Target, the gliding motility lipoprotein GldH from a Flavobacteriales bacterium: MKHASIIIRFMCCITLLTSCDPNRVYEENKAIEGDAWKVSEPLNFEAEITDTTQAYNVYLNVRNASHYGYRNLYMLVATTFPNEQVIQDTVQVLLANEAGEWLGSGMGDIWDSQVMWKHAVRFPMAGKYRFRLEQAMRVDPLPFIMEVGIRIEKFERP

Starting design, an 86-residue minibinder: QSEKIIKYDFNDDGDYIEIIADDDNVFVDINVGGHSFSLQVNKDSLDDDGIEKVIDMILEAIEDEFEDYDVDLDKIRELLEEVLLQ

In silico complex, binder last:
């Protein structure tokens, strides 16, 4: 299976295109101001989940510039459930291999990565789930991270 | 499409690891002592370094992330080998 990072940018500009993504339940990407991610400026996402019997895969989207100085990106993801319970996860995203080659899909100076965070999970209650993403690289601000996002898609075992 | 999955519970207290490998990637999701960590490793760098180096990389990341926790790295290596080396 080839990994193709498809980050839907400017959705209002391309919503007239065909929907080739039938399993997508939620996908949103947010631009990072100045392409430099401050620890004090986490990004927040909100998804409505209605089917508690459906399994989902959840991915993190990252867009980096070629000048990004690291091969990885550590993120903290805080999930707030509809009942206001909060859990926190650490995620390491690998953006380049040991040779320094970018792993994402790229054109020019921009590379898009979509990496799995959760596999085949069910949401325990219906309602609004909030996700707060913050960088954890201990470099602040973290330059050359241009966008981060979340994708939730239906998972069905083959 | 040749996906291999192992989910292993370390104990009855909610400590577990899930390992998923397909043709392109290895994904690990581990929760021990209430601490959760996940990592996806792309197999594209395996041509010269082999699957053993991917296993070593994953174990090093887990060891670093769980420095203050009691994690059975030998068992995790066994599980990674089962998924990746058959």
């Amino acid at each position: 299976m080839k990994h193709a990072s498809i980050i839907i940018r400017f959705m209002c500009c391309i919503t007239l295109l065909t929907s080739c993504d039938p399993n997508r339940v939620y996908e949103e990407n947010k631009a990072i101001e100045g392409d430099a991610w401050k620890v004090s400026e986490p990004l927040n996402f909100e998804a409505e989940i209605t089917d508690t019997t459906q399994a989902y895969n959840v991915y993190l989207n990252v867009r980096n510039a070629s000048h990004y100085g690291y091969r990885n990106l550590y993120m903290l993801v805080a999930t707030t459930f509809p009942n206001e319970q909060v859990i926190q996860d650490t995620v390491q995203v690998l953006l380049a291999n040991e040779a320094g080659e970018w792993l994402g899909s790229g054109m020019g100076d921009i590379w898009d990565s979509q990496v799995m965070w959760k596999h085949a999970v069910r949401f325990p209650m219906a309602g609004k789930y909030r996700f707060r993403l913050e960088q954890a690289m201990r470099v602040d601000p973290l330059p050359f991270i241009m966008e981060v996002g979340i994708r939730i898609e239906k998972f069905e075992r083959p | 499409q040749s996906e291999k999955i192992i989910k292993y519970d370390f104990n009855d207290d909610g400590d577990y690891i899930e390992i998923i490998a397909d043709d392109d990637n290895v994904f690990v999701d581990i929760n021990v002592g209430g601490h959760s960590f996940s990592l996806q490793v792309n197999k594209d760098s395996l041509d010269d370094d082999g699957i053993e180096k991917v296993i070593d990389m994953i174990l090093e990341a887990i060891e670093d992330e769980f420095e203050d926790y009691d994690v059975d790295l030998d068992k995790i290596r066994e599980l990674l080998e089962e998924v990746l080396l058959q």

The site is mostly β-strand, including target residues Y74, Q88–Q92, L94 and V115–H119, with loop residues such as R71, E98 and L103 around it. The binder's fourth strand pairs with the target's backbone at T90 and Q92. All structures and binding effects here are computed, not measured.

What does I5→F/F27→I do to the starting design? In the binder's sheet, I5 grazes target H119 and R157, while F27 rests on target M116, W117 and H119.

Prediction: The candidate ranks far worse and has no reliable docked position. β-branched isoleucine may fit poorly where the ring lay, but either change could be responsible.

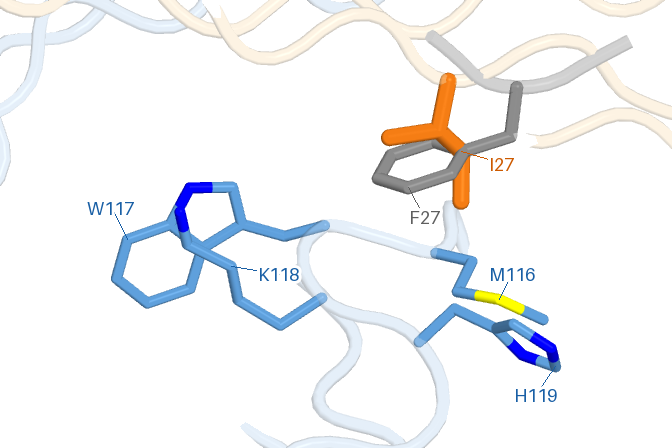
F27→I beside target M116, W117, K118 and H119, with the old side chain gray, the new one orange and the target blue. These views use one predicted model apiece and draw its polar contacts as dashes; some don't hold up in repeat predictions, and the text doesn't count them.

What about L39→N/M57→K? Binder L39, in the pairing strand, lies against target Q92 and L94, and M57, in the helix, brushes that same L94.

Prediction: The modelled interaction weakens. N39 hydrogen-bonds to target Q92, but both it and binder V41 lose touch with L94. K57 makes a salt bridge to target E98, close to the like-charged R71. The polar gains probably fail to repay the lost hydrophobic cover.

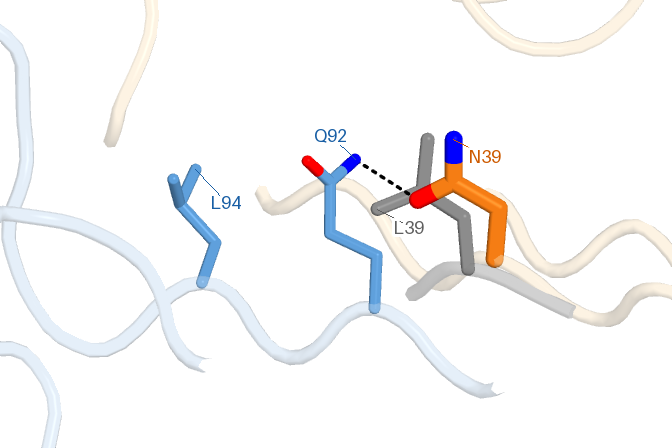
L39→N with target Q92 and L94.

How does L39→F/Q40→L/A61→V fare? Beside binder L39, Q40 touches target V115 and hydrogen-bonds to the M116 backbone. The helix residue A61 skims target Q92.

Prediction: It ranks much worse, with no dependable pose. Enlarging both 39 and 61 may crowd target Q92, or the glutamine may be missed.

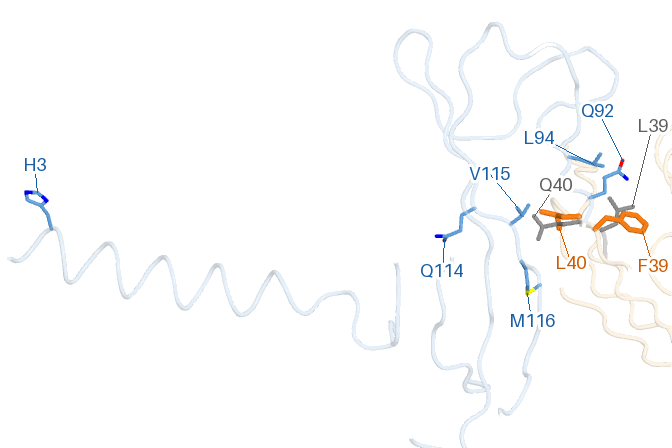
Q40→L and L39→F near target Q92, L94, V115 and M116.

What follows from K53→D/V54→I/M57→Q, all in the helix? Binder K53 and V54 have no lasting target contact, and M57 only brushes L94.

Prediction: The modelled interaction gets stronger, making this the running best. D53 and I54 stay off the target, while Q57 lightly touches L94 and E98. A neutral polar side chain may suit a spot between target R71 and E98, though these faint contacts explain little.

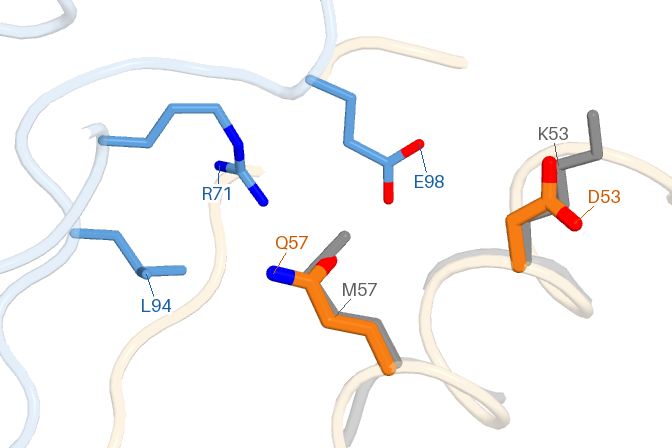
M57→Q and K53→D with target R71, L94 and E98.

And N42→P/D44→S? Binder N42 ends the pairing strand against target L103, and D44, in the next loop, grazes target N97.

Prediction: This candidate ranks better and becomes the running best. P42 keeps the L103 contact, S44 has no steady partner, and binder Q40 loses its hydrogen bond to target M116. Proline may stiffen the strand's end while offering the leucine a nonpolar ring, but its share of the gain is unknown.

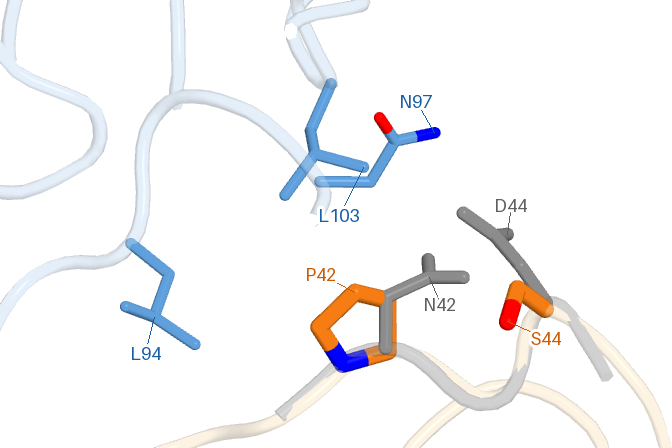
N42→P and D44→S with target L94, N97 and L103.

What happens with L39→V/Q40→M? Binder L39 still covers target Q92 and L94, and Q40 leans on V115.

Prediction: A much weaker modelled interaction results. The new side chains touch the same partners as the old, so the contacts leave the drop unexplained.

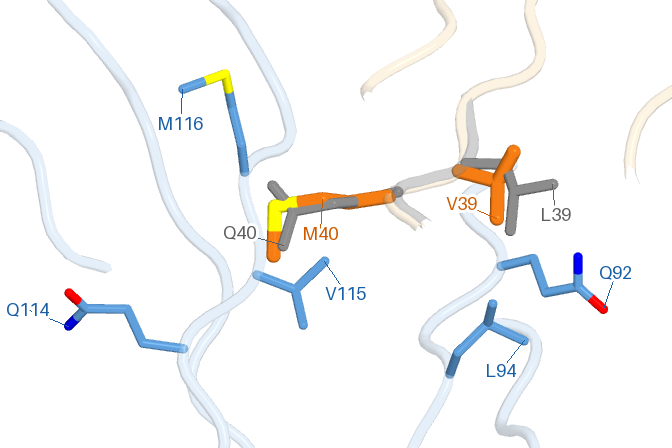
Q40→M and L39→V near target Q92, L94, V115 and M116.

How about S38→L/L39→W? The backbone of binder S38 hydrogen-bonds to target T90 and Q92, next to L39's contacts with Q92 and L94.

Prediction: The ranking falls sharply, and no trustworthy complex emerges. Two larger side chains may keep the strands too far apart to pair.

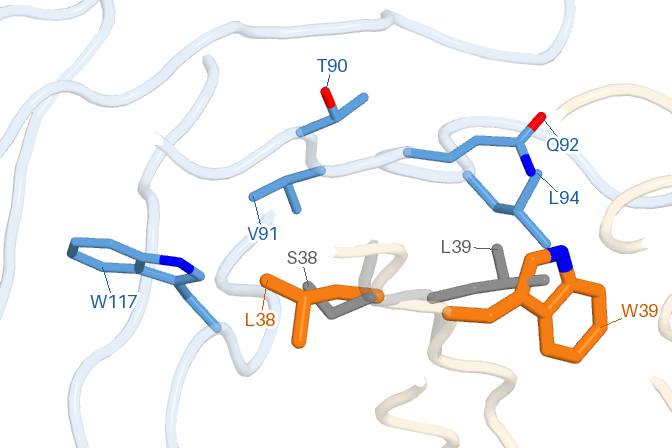
S38→L and L39→W, overlaid on the earlier design's pose, with target T90, V91, Q92, L94 and W117.

Where does F37→L/L39→S rank? In the running best, binder F37 spans target Y74, T90 and Q92, with L39 continuing the cover to L94.

Prediction: It ranks far worse. L37 reaches only T90, and S39 trades its packing for a hydrogen bond to Q92. Binder D53 also ends up near the like-charged target E98. The smaller side chains probably leave this face underfilled.

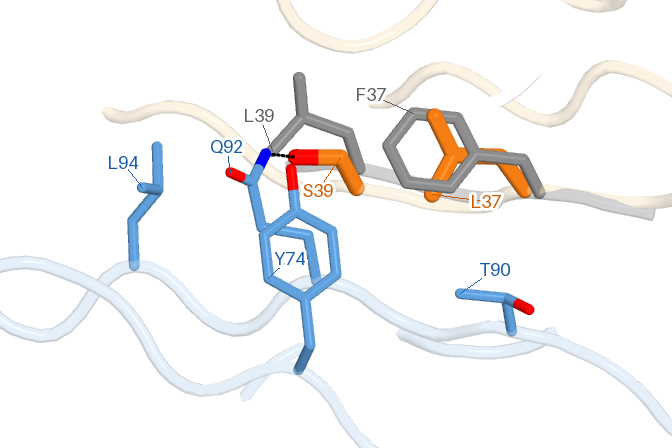
F37→L and L39→S with target Y74, T90, Q92 and L94.

What is the effect of D29→E/E65→L? Binder D29, in the third strand, forms a salt bridge with target K118, and E65, in the helix, touches target T90.

Prediction: The ranking holds about level, so the running best stays. Both contacts survive, suggesting some tolerance at these positions. New hydrogen bonds from binder S36 and Q40 bring no net gain.

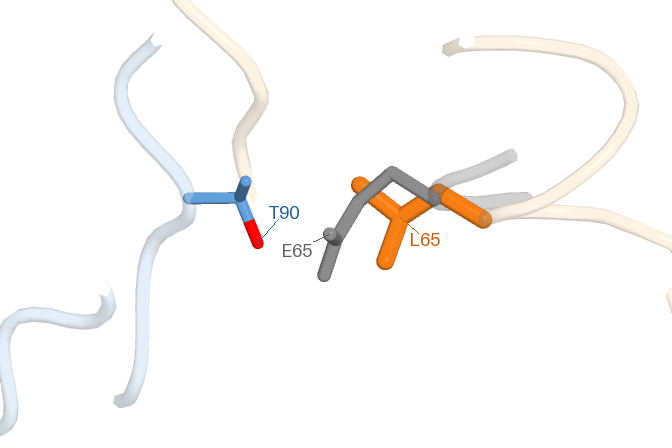
E65→L beside target T90, with the old binder overlaid on the new pose.

What comes of E3→D/V41→L/P42→A? Binder E3, near the N-terminus, grazes target H119, while V41 sits on target L94 and P42 on L103.

Prediction: The modelled interaction becomes far weaker. L41 and A42 keep their partners, but D3 has none and binder L39 slips off target L94. A larger residue at 41 may displace its neighbour, and alanine lacks proline's rigidity.

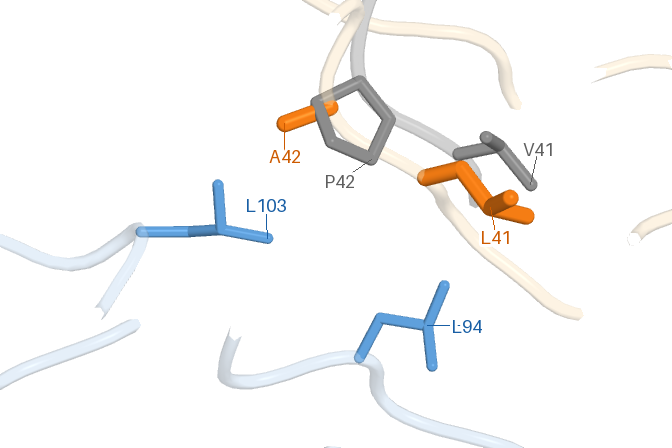
P42→A and V41→L with target L94 and L103.

How does E3→D/F27→R compare? Binder E3 just reaches target H119, and F27 now lies on target M116 and W117.

Prediction: This pair ranks much worse. D3 again falls short of the target, and R27 retains only M116. A positive charge probably suits this hydrophobic patch poorly, although the shorter acid may also contribute.

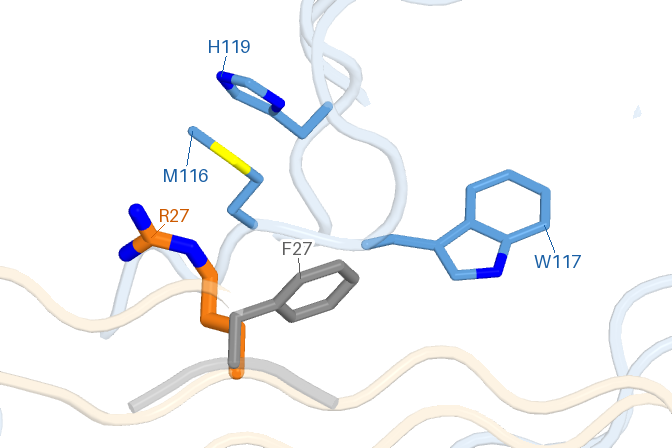
F27→R with target M116, W117 and H119.

What does F37→H/L39→Q do? Together, binder F37 and L39 cover target Y74, T90, Q92 and L94.

Prediction: The modelled interaction weakens greatly. H37 hydrogen-bonds to T90 and Q39 only skims Q92, leaving Y74 and L94 without these partners. Despite its polar residues, this face seems to prefer nonpolar cover.

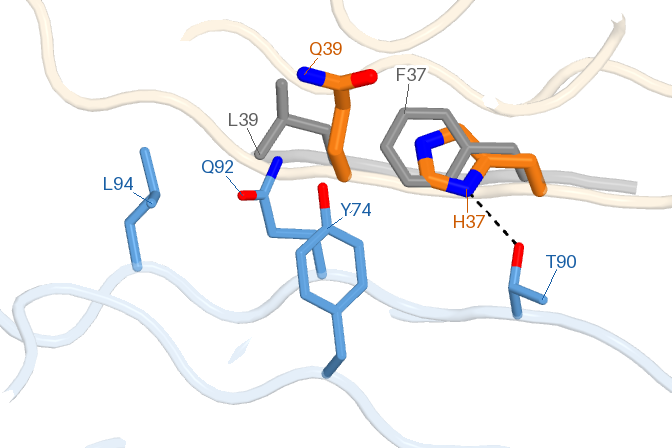
F37→H and L39→Q with target Y74, T90, Q92 and L94.

What about E3→R/Q40→L? Binder E3 lies at the edge of target H119, and Q40 rests on target V115.

Prediction: The candidate ranks far worse, even though L40 adds contact with target M116. R3 brushes target H119 and F155, and binder D53 comes near target E98. Reversing the charge near target R157 could hurt, as could replacing the polar glutamine.

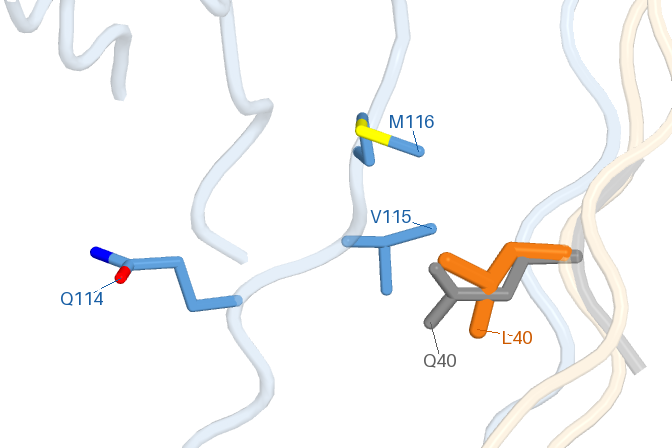
Q40→L with target Q114, V115 and M116.

How does I5→L/F27→W/S36→F turn out? Binder I5 grazes target H119, and F27 covers M116 and W117. Binder S36 hydrogen-bonds to target D89 and pairs with the T90 backbone.

Prediction: It ranks much worse, and the binder finds no convincing placement. F36 gives up a hydroxyl and adds bulk beside an aspartate, while W27 may be too large. Their effects cannot be separated from that of L5.

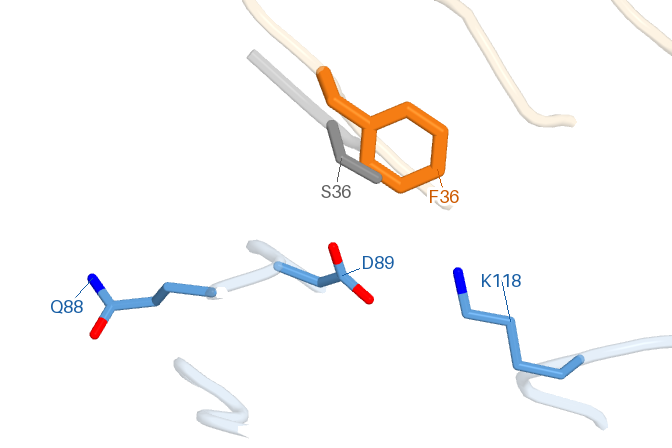
S36→F with target Q88, D89 and K118.

What happens with F27→L/L39→F? Binder F27 lies on target M116 and W117, and L39 on target Q92 and L94.

Prediction: The modelled interaction grows stronger, and this becomes the running best. L27 keeps only M116, F39 keeps only Q92, and binder E65 leaves target T90. Binder E3, however, now packs against and hydrogen-bonds to target H119 and forms a salt bridge with R157. The exchange of bulk may let the binder settle toward those residues. It also shows that F39 is tolerated with the right neighbours.

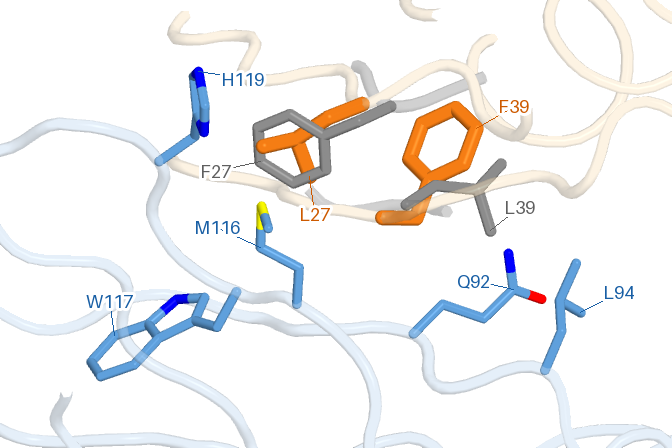
F27→L and L39→F with target Q92, L94, M116, W117 and H119.

That candidate is the best overall. It carries F27→L/L39→F/N42→P/D44→S/K53→D/V54→I/M57→Q and ranks far better than the start, with a confidently predicted interface.

Final design: QSEKIIKYDFNDDGDYIEIIADDDNVLVDINVGGHSFSFQVPKSSLDDDGIEDIIDQILEAIEDEFEDYDVDLDKIRELLEEVLLQ

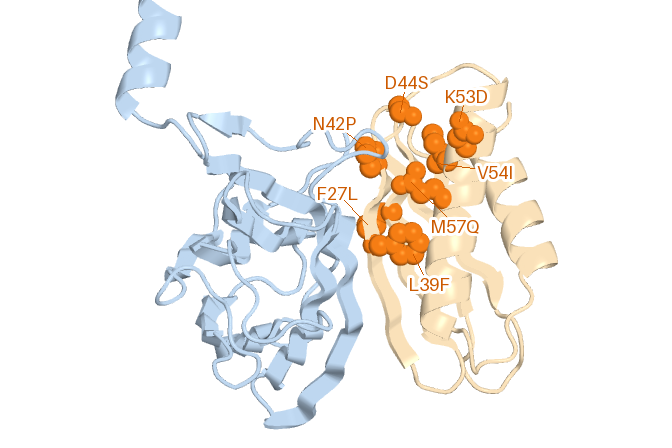
The whole final complex, target pale blue and binder pale orange, with side chains that differ from the start as orange spheres.

The predictions favor a binder strand paired with target T90 and Q92, with small serines at 36 and 38 that hydrogen-bond to target D89. Nonpolar side chains should cover the surrounding surface: F37 over target Y74, T90 and Q92, phenylalanine or leucine at 39, V41 on L94, P42 on L103, I20 on H119 and L27 on M116.

Around that core, they favor binder E3 reaching target H119 and R157, an acid at 29 for K118, and neutral Q57 hydrogen-bonding to E98. Binder Q40, against target V115, is worth keeping, since every candidate replacing it ranks far worse.

Because changes come in groups, the warnings are inferences. The models discourage polar residues at binder positions 37 and 39, bulk at 36 and 38, isoleucine, tryptophan or arginine at 27, and shortening or reversing the acid at 3.